# Substitutions in an antibody Fv against ubiquitin-related modifier 1

Target, ubiquitin-related modifier 1 from Yarrowia: MQITVEFSGGLETAFDGNKKHVLDVPEGSSVNWLLHHMVETLMPDHKREEGKNIFLQDESVRPGVLVLINDSDWELEGEDQYILQPRDVIIFASTLHGG

Starting Fv, numbered sequentially along each chain: VH: QVQLVQSGGGLVQPGGSLRVSCAASGFTFSKHASDWVRQAPGKGFEWVGRSLRHSRKWTTEYAASVRGRFTISRHTSEDLLYLELNTVKTEDTAVYFCARHEFTIDIPDITLTISPIWGQGTMVTVSS VL: DIQMTQSPSSVSASVGDRVIITCRASQGILVFLAWYQQKPGRAPRLLIYDADNLESGVPSRFSGRGSGTEFTLTINSLQPEDFATYYCQQTFGPPLTFGGGTKVEIK

Predicted starting complex, target first:
């Protein structure tokens, strides 16, 4: 199924500066799965550890990263346990300059 | 307009305790990260600790030099952030600054604006 | 912890001079480096964020460059009000470590 992921607040630096990504993901995938999938598939190999550090902490988004699922704060949608739906738009925005 | 006004501080003996306060106006400390940073007289800066709300929890982090001795806490009803300095050492003598990372977001175009707001600083002197 | 090595520790320059300050990180920090100006008795003022973005209200004679481990702040045509101490700070992650500072003195 197809979803859209968007990065802002400097997080796009971990993804070669690409703010918008259209992804084909398995049905039944959670946001937690998506987080790790993006680290493994969208971050450049030689910068993956730095990119992971500004994006993830303790297997979820780093503190200070705002997550919107279809313009709703993910805290209202079950956070990283949310099950992705077709044509979902997931926004990750760092509210800090960095981490 | 957002402002951070600091209070507290002063003279304390080694081994003693005191509290420095940082009062916010025009915003809450809900999702915004706040930092404590110190500057010893004539020296550079040292990050002391951070606090923010993450996953519906108040989270804190500390520099190794102060971990176990300093505590960041808040009083949400008064928009106050506290730094409690316990078991102080002469090396803790510094001006203590609080800083808050103010942000706004425009959802349709995902335009994020982030600006740090600094308090004026509070002097803490540890001397016998 | 990420150590930040800043150089020079001080510089004497004349009005109109170009001043370059260098900061090196002990590990890769992508672009997450800030530059601050501090005048005596004052809180620090953010000049540059994310290595090369000018903070609102900062004169365009200030510019930043760098990524990874090597970063520079340039003051192009030094002005009398630029007498201050300048600090880099890595913003990659806590502990948010600072460089040792560069005192810019006007001749």
């Amino acid at each position: 199924m197809q979803i859209t992921v968007e990065f802002s607040g400097g997080l796009e630096t971990a993804f070669d500066g690409n703010k918008k990504h259209v992804l084909d993901v398995p049905e039944g995938s959670s946001v937690n799965w998506l987080l790790h999938h993006m680290v493994e598939t969208l971050m450049p190999d030689h910068k993956r550890e730095e990119g992971k550090n500004i994006f993830l902490q303790d297997e979820s988004v780093r503190p200070g990263v705002l997550v919107l699922i279809n313009d709703s704060d993910w805290e209202l949608e079950g956070e990283d346990q949310y099950i992705l739906q077709p044509r979902d738009v997931i926004i990750f925005a760092s509210t800090l300059h960095g981490g | 307009q957002v402002q951070l006004v600091q209070s507290g501080g002063g003279l304390v003996q080694p081994g003693g305790s005191l509290r420095v306060s940082c009062a916010a106006s025009g915003f809450t400390f809900s999702k915004h990260a706040s930092d404590w940073v110190r500057q010893a007289p004539g020296k550079g800066f040292e990050w002391v600790g951070r606090s923010l709300r993450h996953s519906r929890k108040w989270t804190t982090e500390y520099a190794a030099s102060v971990r176990g001795r300093f505590t960041i806490s808040r009083h949400t009803s008064e928009d106050l952030l506290y730094l409690e300095l316990n078991t102080v050492k002469t090396e803790d003598t510094a001006v203590y600054f609080c800083a808050r990372h103010e942000f706004t977001i425009d959802i349709p175009d995902i335009t994020l604006t982030i600006s740090p707001i600094w308090g004026q600083g509070t002097m803490v002197t540890v001397s016998s | 912890d990420i150590q930040m090595t800043q150089s020079p520790s001080s510089v004497s320059a004349s009005v109109g001079d170009r001043v370059i300050i260098t900061c090196r990180a002990s590990q890769g920090i992508l672009v997450f480096l800030a530059w601050y100006q501090q005048k005596p008795g004052r809180a620090p003022r953010l000049l540059i964020y994310d290595a090369d973005n000018l903070e609102s209200g900062v004169p365009s004679r200030f510019s930043g460059r760098g990524s990874g481990t090597e970063f520079t702040l340039t003051i192009n045509s030094l002005q009398p009000e630029d007498f201050a101490t300048y600090y880099c700070q890595q913003t990659f992650g806590p502990p948010l470590t600072f460089g040792g500072g560069t005192k810019v003195e006007i001749k």

All structures and binding outcomes here were predicted by computation, and none was measured.

## Heavy-chain R50N+S55E, light-chain L30M+F32A

Compared with the starting parent sequence, this mutant showed a large loss of predicted affinity. Heavy-chain Arg50 had hydrogen-bonded to the backbone of target Gly99, and light-chain Phe32 had rested against target Gly10, Ile54 and Gly98. Shortening either could have removed support, but the mutant could not be placed reliably on the target.

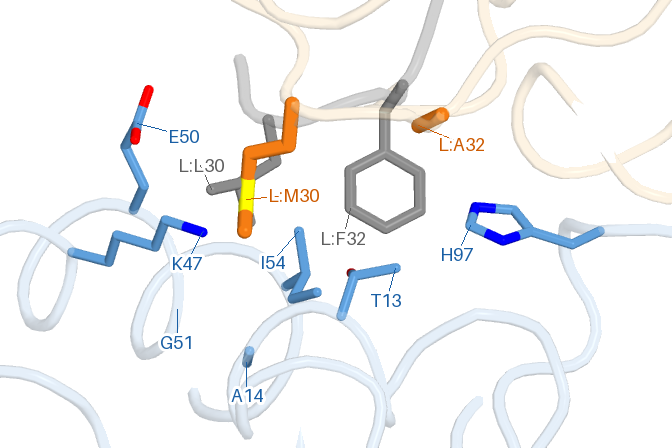
Light-chain L30M+F32A near target Thr13, Glu50 and Ile54, with old side chains gray, new ones orange and target residues blue. These views use one predicted model apiece and draw its polar contacts as dashes; the text follows the consensus of the predictions, so the two can differ.

## Heavy-chain L52A+H101N

Predicted binding after these substitutions was weaker. Heavy-chain Leu52 had packed against target Pro63, and heavy-chain His101 against target Leu96. Their smaller replacements only grazed those residues, suggesting that both nonpolar surfaces needed more cover.

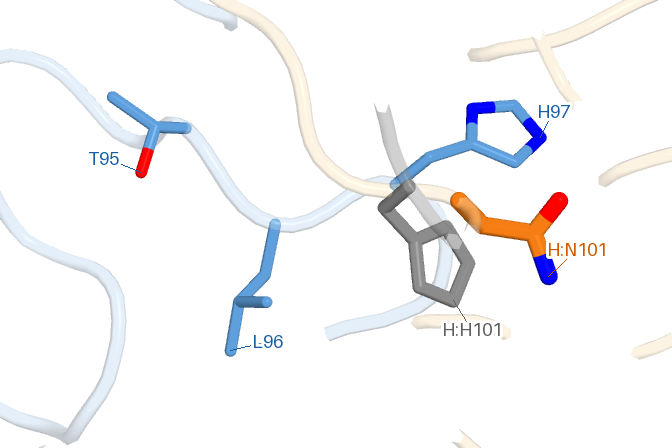
Heavy-chain H101N beside target Thr95, Leu96 and His97.

## Light-chain T91H+P94Q

This mutant was expected to bind far worse. In CDR-L3, His91 kept threonine's hydrogen bond to the backbone of target His97 but lost the backbone bond to target Gly99. Heavy-chain Arg50 also released that glycine, while light-chain Gln94 made little contact. The bulkier histidine may have disturbed the target's tail.

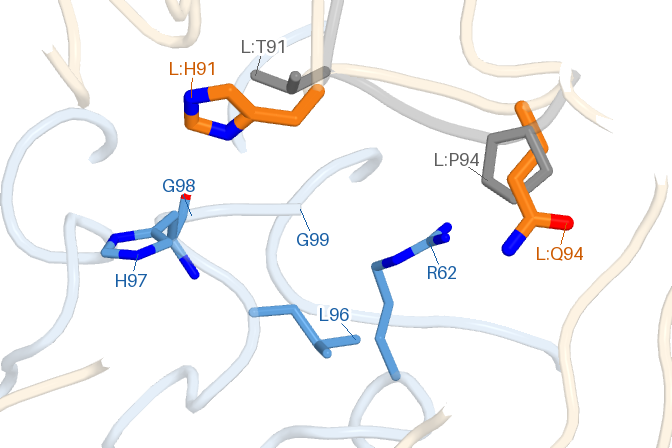
Light-chain T91H+P94Q beside target Arg62, His97 and Gly99.

## Heavy-chain I110F, light-chain G28E+L30R+T91L

Relative to the parent sequence, this mutant suffered a steep fall in computed affinity. Heavy-chain Ile110 had contacted target Ile91, and light-chain Thr91 had hydrogen-bonded to the target's tail. Light-chain G28E also put an acid where glycine had bordered target Glu50. No dependable complex emerged to show which change mattered.

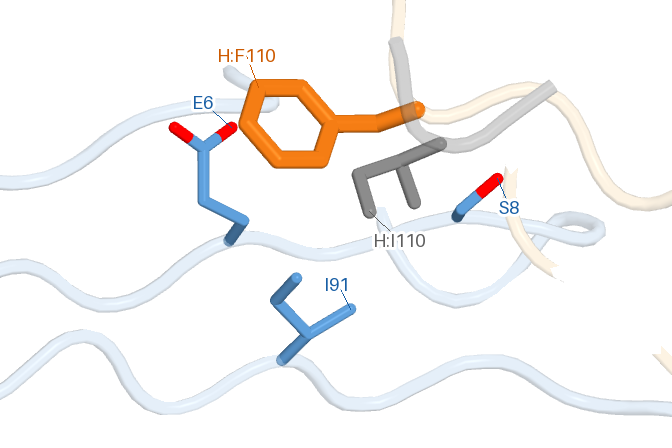
Heavy-chain I110F near target Glu6, Ser8 and Ile91.

## Heavy-chain R50K, light-chain G28N+F32V+Y49F

Modelled binding after these substitutions was much weaker. The light chain lost the Phe32 ring that had covered target Gly10 and Ile54, along with the hydroxyl of framework Tyr49, a neighbour of target His97. The mutant's placement was too uncertain to reveal new contacts.

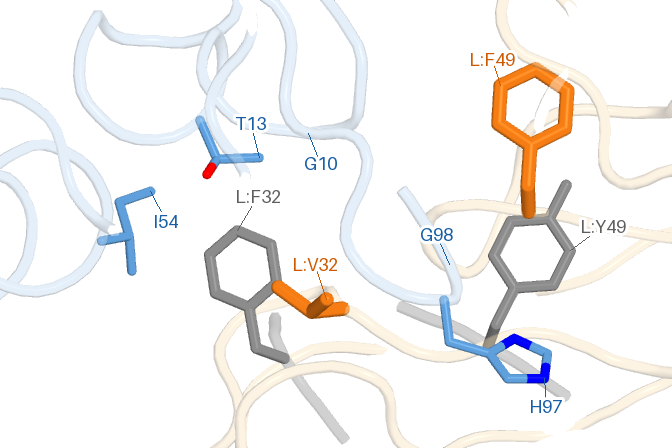
Light-chain F32V+Y49F near target Gly10, Ile54 and His97.

## Heavy-chain R50L, light-chain Y49Q

This mutant was predicted to bind worse. Heavy-chain Leu50 could not reproduce arginine's hydrogen bond to target Gly99 and scarcely reached target Leu96. Light-chain Gln49 exchanged packing against target His97 for a bond to the backbone of target Gly98, which apparently did not compensate.

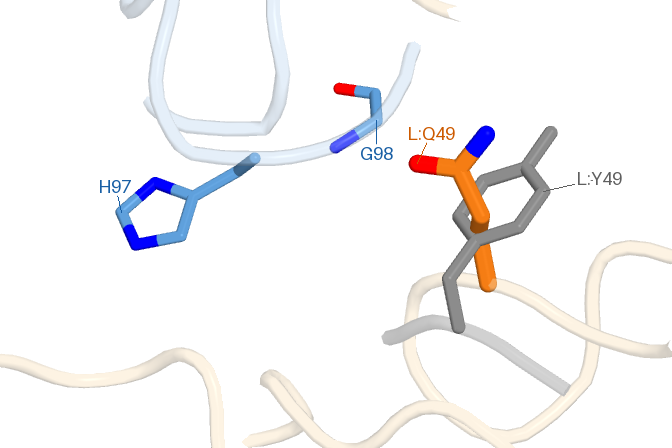
Light-chain Y49Q beside target His97 and Gly98.

## Heavy-chain L112V, light-chain L30V+T91L+G93Y

Against the parent sequence, this mutant showed a large drop in predicted affinity. Light-chain Leu30 had leaned on target Glu50, while light-chain Thr91 and Gly93 had adjoined the target's tail. Larger side chains might have crowded that tail, although no trustworthy structure supported the idea.

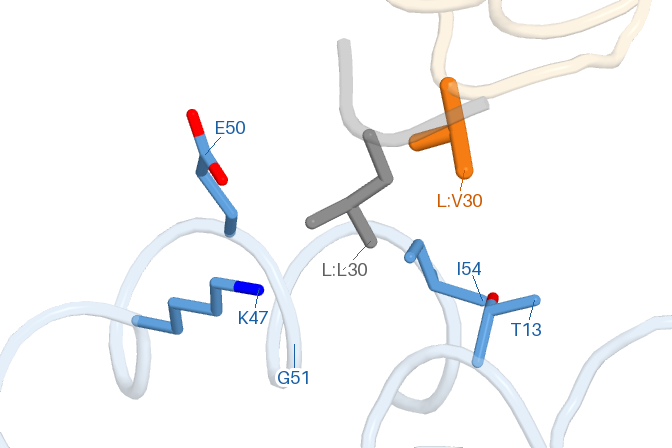
Light-chain L30V near target Glu50 and Ile54.

## Heavy-chain R56P+L112R

Computed binding after this pair was weaker. In CDR-H2, Arg56 had packed against target Glu75 and hydrogen-bonded to its backbone; proline, which has no donor, did neither. In CDR-H3, Arg112 found no steady partner, and nearby Ile114 lost its hold on target Thr95 through His97.

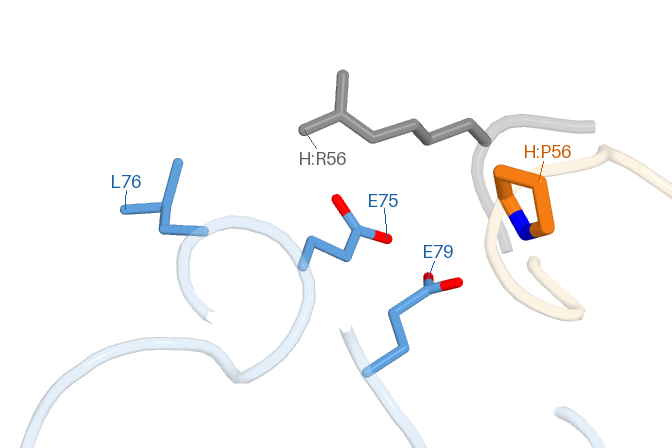
Heavy-chain R56P near target Glu75 and Glu79.

## Heavy-chain R53Y+H101Y

This mutant was expected to bind better, and it became the parent sequence. Heavy-chain Arg53 had made no lasting contact, whereas Tyr53 both packed against target Glu75 and hydrogen-bonded to it, as a ring bearing a hydroxyl can. Heavy-chain Tyr101 retained histidine's contact with target Leu96. Either substitution could have contributed.

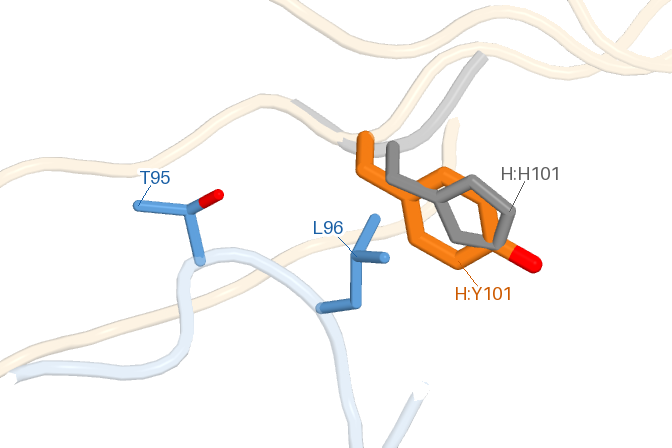
Heavy-chain H101Y beside target Thr95 and Leu96.

## Heavy-chain L52I+I105L+I110L, light-chain F92Y

Compared with the parent sequence, this mutant gained predicted affinity, and all four substitutions were carried forward. Light-chain Tyr92 preserved the ring's packing and added hydrogen bonds to target Asn53 and the backbone of target Glu50. In the heavy chain, Ile52 kept target Pro63 and traded target Gly64 for Leu96, Leu110 stayed against target Ile91, and Leu105 remained peripheral. The added hydroxyl plausibly helped but was never tested alone.

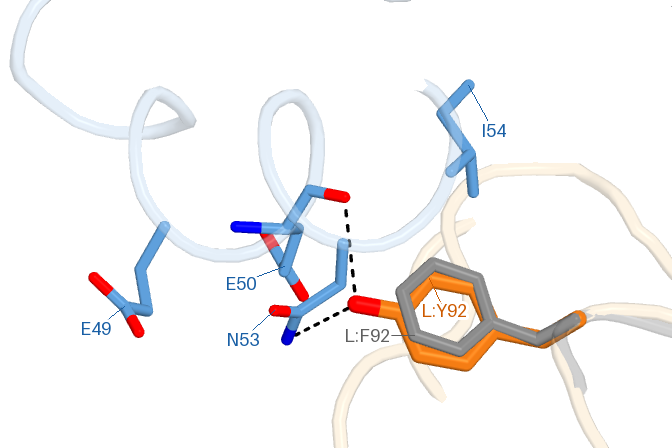
Light-chain F92Y beside target Glu50, Asn53 and Ile54.

## Heavy-chain P116A, light-chain I29L

Modelled binding after this pair was stronger, and both joined the parent sequence. Neither position made substantial contact before or after, so the effect was probably indirect, perhaps through loop shape. Heavy-chain Phe103 gained packing against target Leu66, heavy-chain Leu110 formed a backbone hydrogen bond to target Lys19, and light-chain Thr91 settled against target His97. Heavy-chain Lys31 lost its salt bridge to target Asp73.

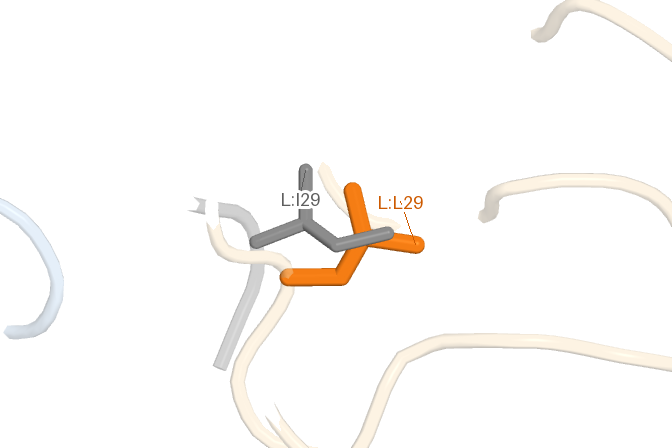
Light-chain I29L, with no target residue near enough to draw.

## Heavy-chain R50I+S55T+F103Y+L105F

This mutant was predicted to bind worse. In CDR-H3, Phe105 packed across target strand residues including Leu66, Leu68 and Ile91, which leucine had only brushed. However, heavy-chain Tyr103 lost target Leu66, heavy-chain Ile107 lost target Ile91, and heavy-chain Ile50 hardly reached target Leu96. The new ring may have gained its contacts at its neighbours' expense.

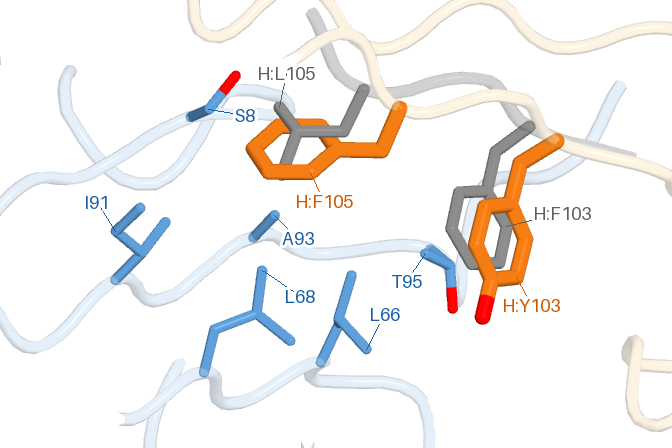
Heavy-chain F103Y+L105F near target Leu66, Leu68, Ile91 and Thr95.

## Heavy-chain L110E, light-chain T91V

Relative to the parent sequence, this mutant lost computed affinity. Heavy-chain Glu110 gave up leucine's contacts with target Lys19 and Ile91 and brought a negative charge close to target Glu6, making repulsion a likely contributor. Light-chain Val91 still packed against target His97.

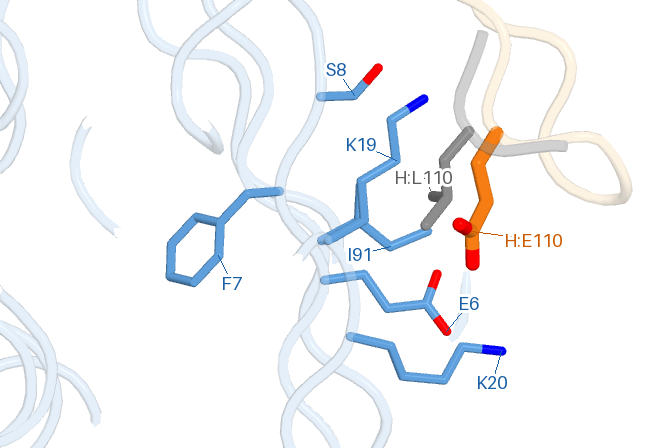
Heavy-chain L110E near target Glu6, Lys19 and Ile91.

## Heavy-chain I107L+L112K, light-chain V31T+Y92F

Predicted binding after these substitutions was weaker. Light-chain Phe92 lacked tyrosine's hydrogen bonds to target Glu50 and Asn53. Packing also faded between heavy-chain Leu107 and target Ile91, and between light-chain Thr31 and target Thr13. New bonds from heavy-chain Lys112 to the backbone of target Gly9 and Ser94 seemingly fell short of offsetting these losses.

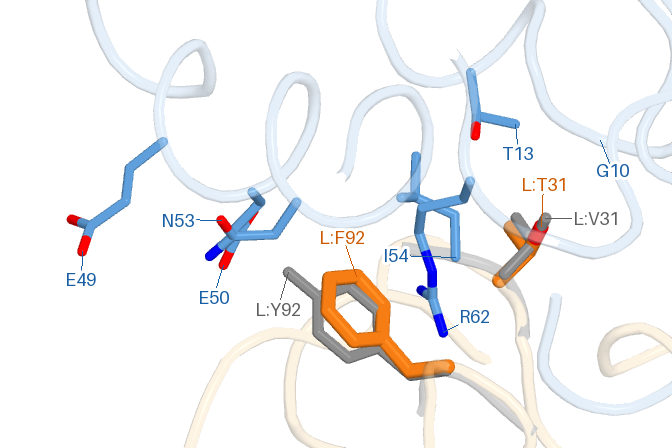
Light-chain V31T+Y92F near target Thr13, Glu50 and Asn53.

## Heavy-chain Y53F+R56Y+L112M, light-chain L96F

This mutant was expected to bind about equally, and it was not retained. In the heavy chain, Phe53 lost the hydrogen bond to target Glu75, but Tyr56 kept arginine's bond to that residue's backbone, and both Tyr56 and Ser55 engaged target Glu79. These changes may have cancelled. Heavy-chain Met112 covered target Gly9 and Thr95 as leucine had, while light-chain Phe96 merely skimmed target Arg62.

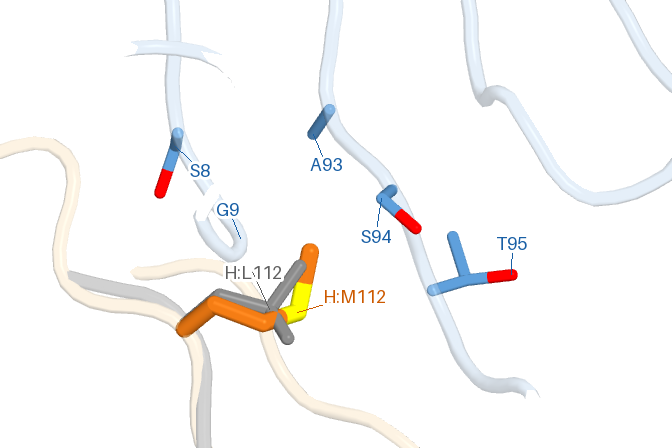
Heavy-chain L112M beside target Gly9 and Thr95.

## Heavy-chain L110I, light-chain F32I+G93H+P94L

Against the parent sequence, this mutant showed a large loss of modelled affinity. Heavy-chain Ile110 no longer held target Lys19, and light-chain Ile32 exchanged target Gly10 for His97. Light-chain His93 and Leu94 found no steady partners. Every mutant lacking light-chain Phe32 had fared much worse, suggesting that its flat ring suited the surface at target Gly10.

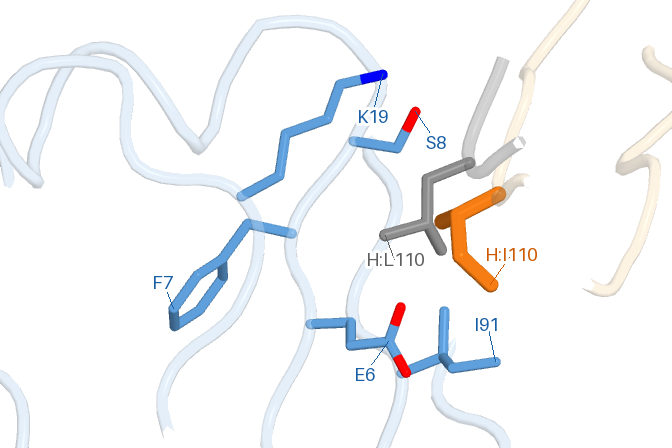
Heavy-chain L110I near target Glu6, Lys19 and Ile91.

## Heavy-chain A33K+H54M+F103Q+I107Y

Computed binding after these substitutions was much weaker. Within the heavy chain, Met54 lost target Val61, Gln103 lost target Leu66, and Tyr107 lost target Ile91, although Lys33 gained packing against target Leu96. Uncovering several hydrophobic side chains at once was probably costly.

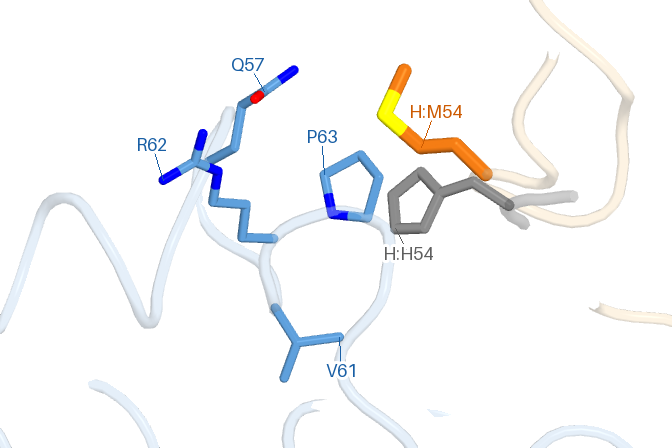
Heavy-chain H54M near target Val61 and Pro63.

## Heavy-chain I114L, light-chain D50S

This mutant was predicted to bind about as well as the parent sequence, which was kept. Before and after, heavy-chain residue 114 only grazed target Thr95, and light-chain residue 50 made slight contact around target Gly9. Such marginal positions presumably had little to gain or lose.

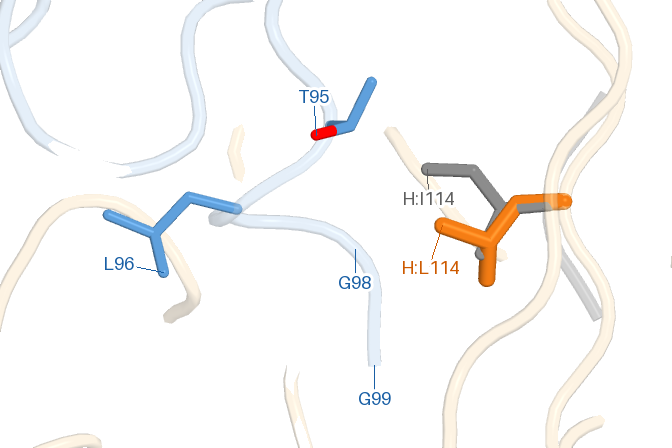
Heavy-chain I114L near target Thr95 and Leu96.

## The resulting design

The best design combined heavy-chain L52I+R53Y+H101Y+I105L+I110L+P116A with light-chain I29L+F92Y. It was predicted to bind far better than the starting Fv, through a confidently modelled interface.

Final sequence: VH: QVQLVQSGGGLVQPGGSLRVSCAASGFTFSKHASDWVRQAPGKGFEWVGRSIYHSRKWTTEYAASVRGRFTISRHTSEDLLYLELNTVKTEDTAVYFCARYEFTLDIPDLTLTISAIWGQGTMVTVSS VL: DIQMTQSPSSVSASVGDRVIITCRASQGLLVFLAWYQQKPGRAPRLLIYDADNLESGVPSRFSGRGSGTEFTLTINSLQPEDFATYYCQQTYGPPLTFGGGTKVEIK

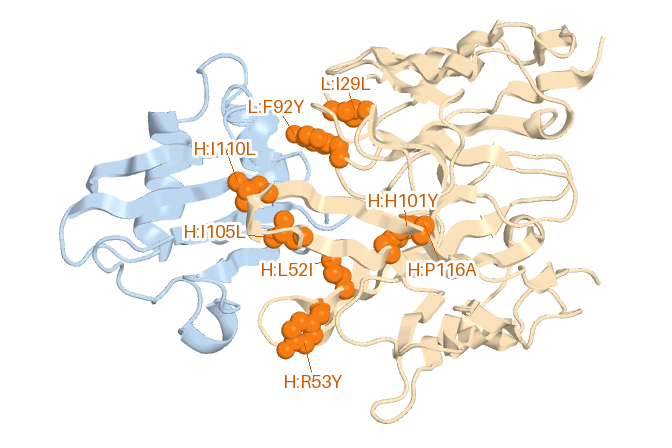
The whole final complex, with the target pale blue, the binder pale orange and side chains that differ from the start as orange spheres.

## What the predictions favored

The predictions favored hydrophobic CDR-H3 side chains over the target's strands and adjoining loops. Heavy-chain Phe103 covered target Leu66 and Thr95, heavy-chain Ile107 and Leu110 met target Ile91, and leucine or methionine at heavy-chain 112 covered target Gly9. In CDR-H2, Ile52 and His54 packed against target Pro63, and Arg50 against target Leu96.

Polar sites favored hydrogen-bonding groups supported by packing. Light-chain Tyr92 engaged target Glu50, Asn53 and Ile54, with nonpolar light-chain Leu30, Val31 and Phe32 covering the surface around target Thr13 and Ile54. Target Glu75 took a salt bridge from heavy-chain Lys31 and hydrogen bonds from heavy-chain Tyr53 and Arg56, although the last two tolerated joint replacement by phenylalanine and tyrosine.

Because substitutions always came in groups, each preference remained an inference. With that limit, the predictions argued against replacing heavy-chain Arg50, light-chain Phe32 or light-chain Thr91, placing an acid beside target Glu6, or adding bulk at the cost of existing hydrophobic contacts.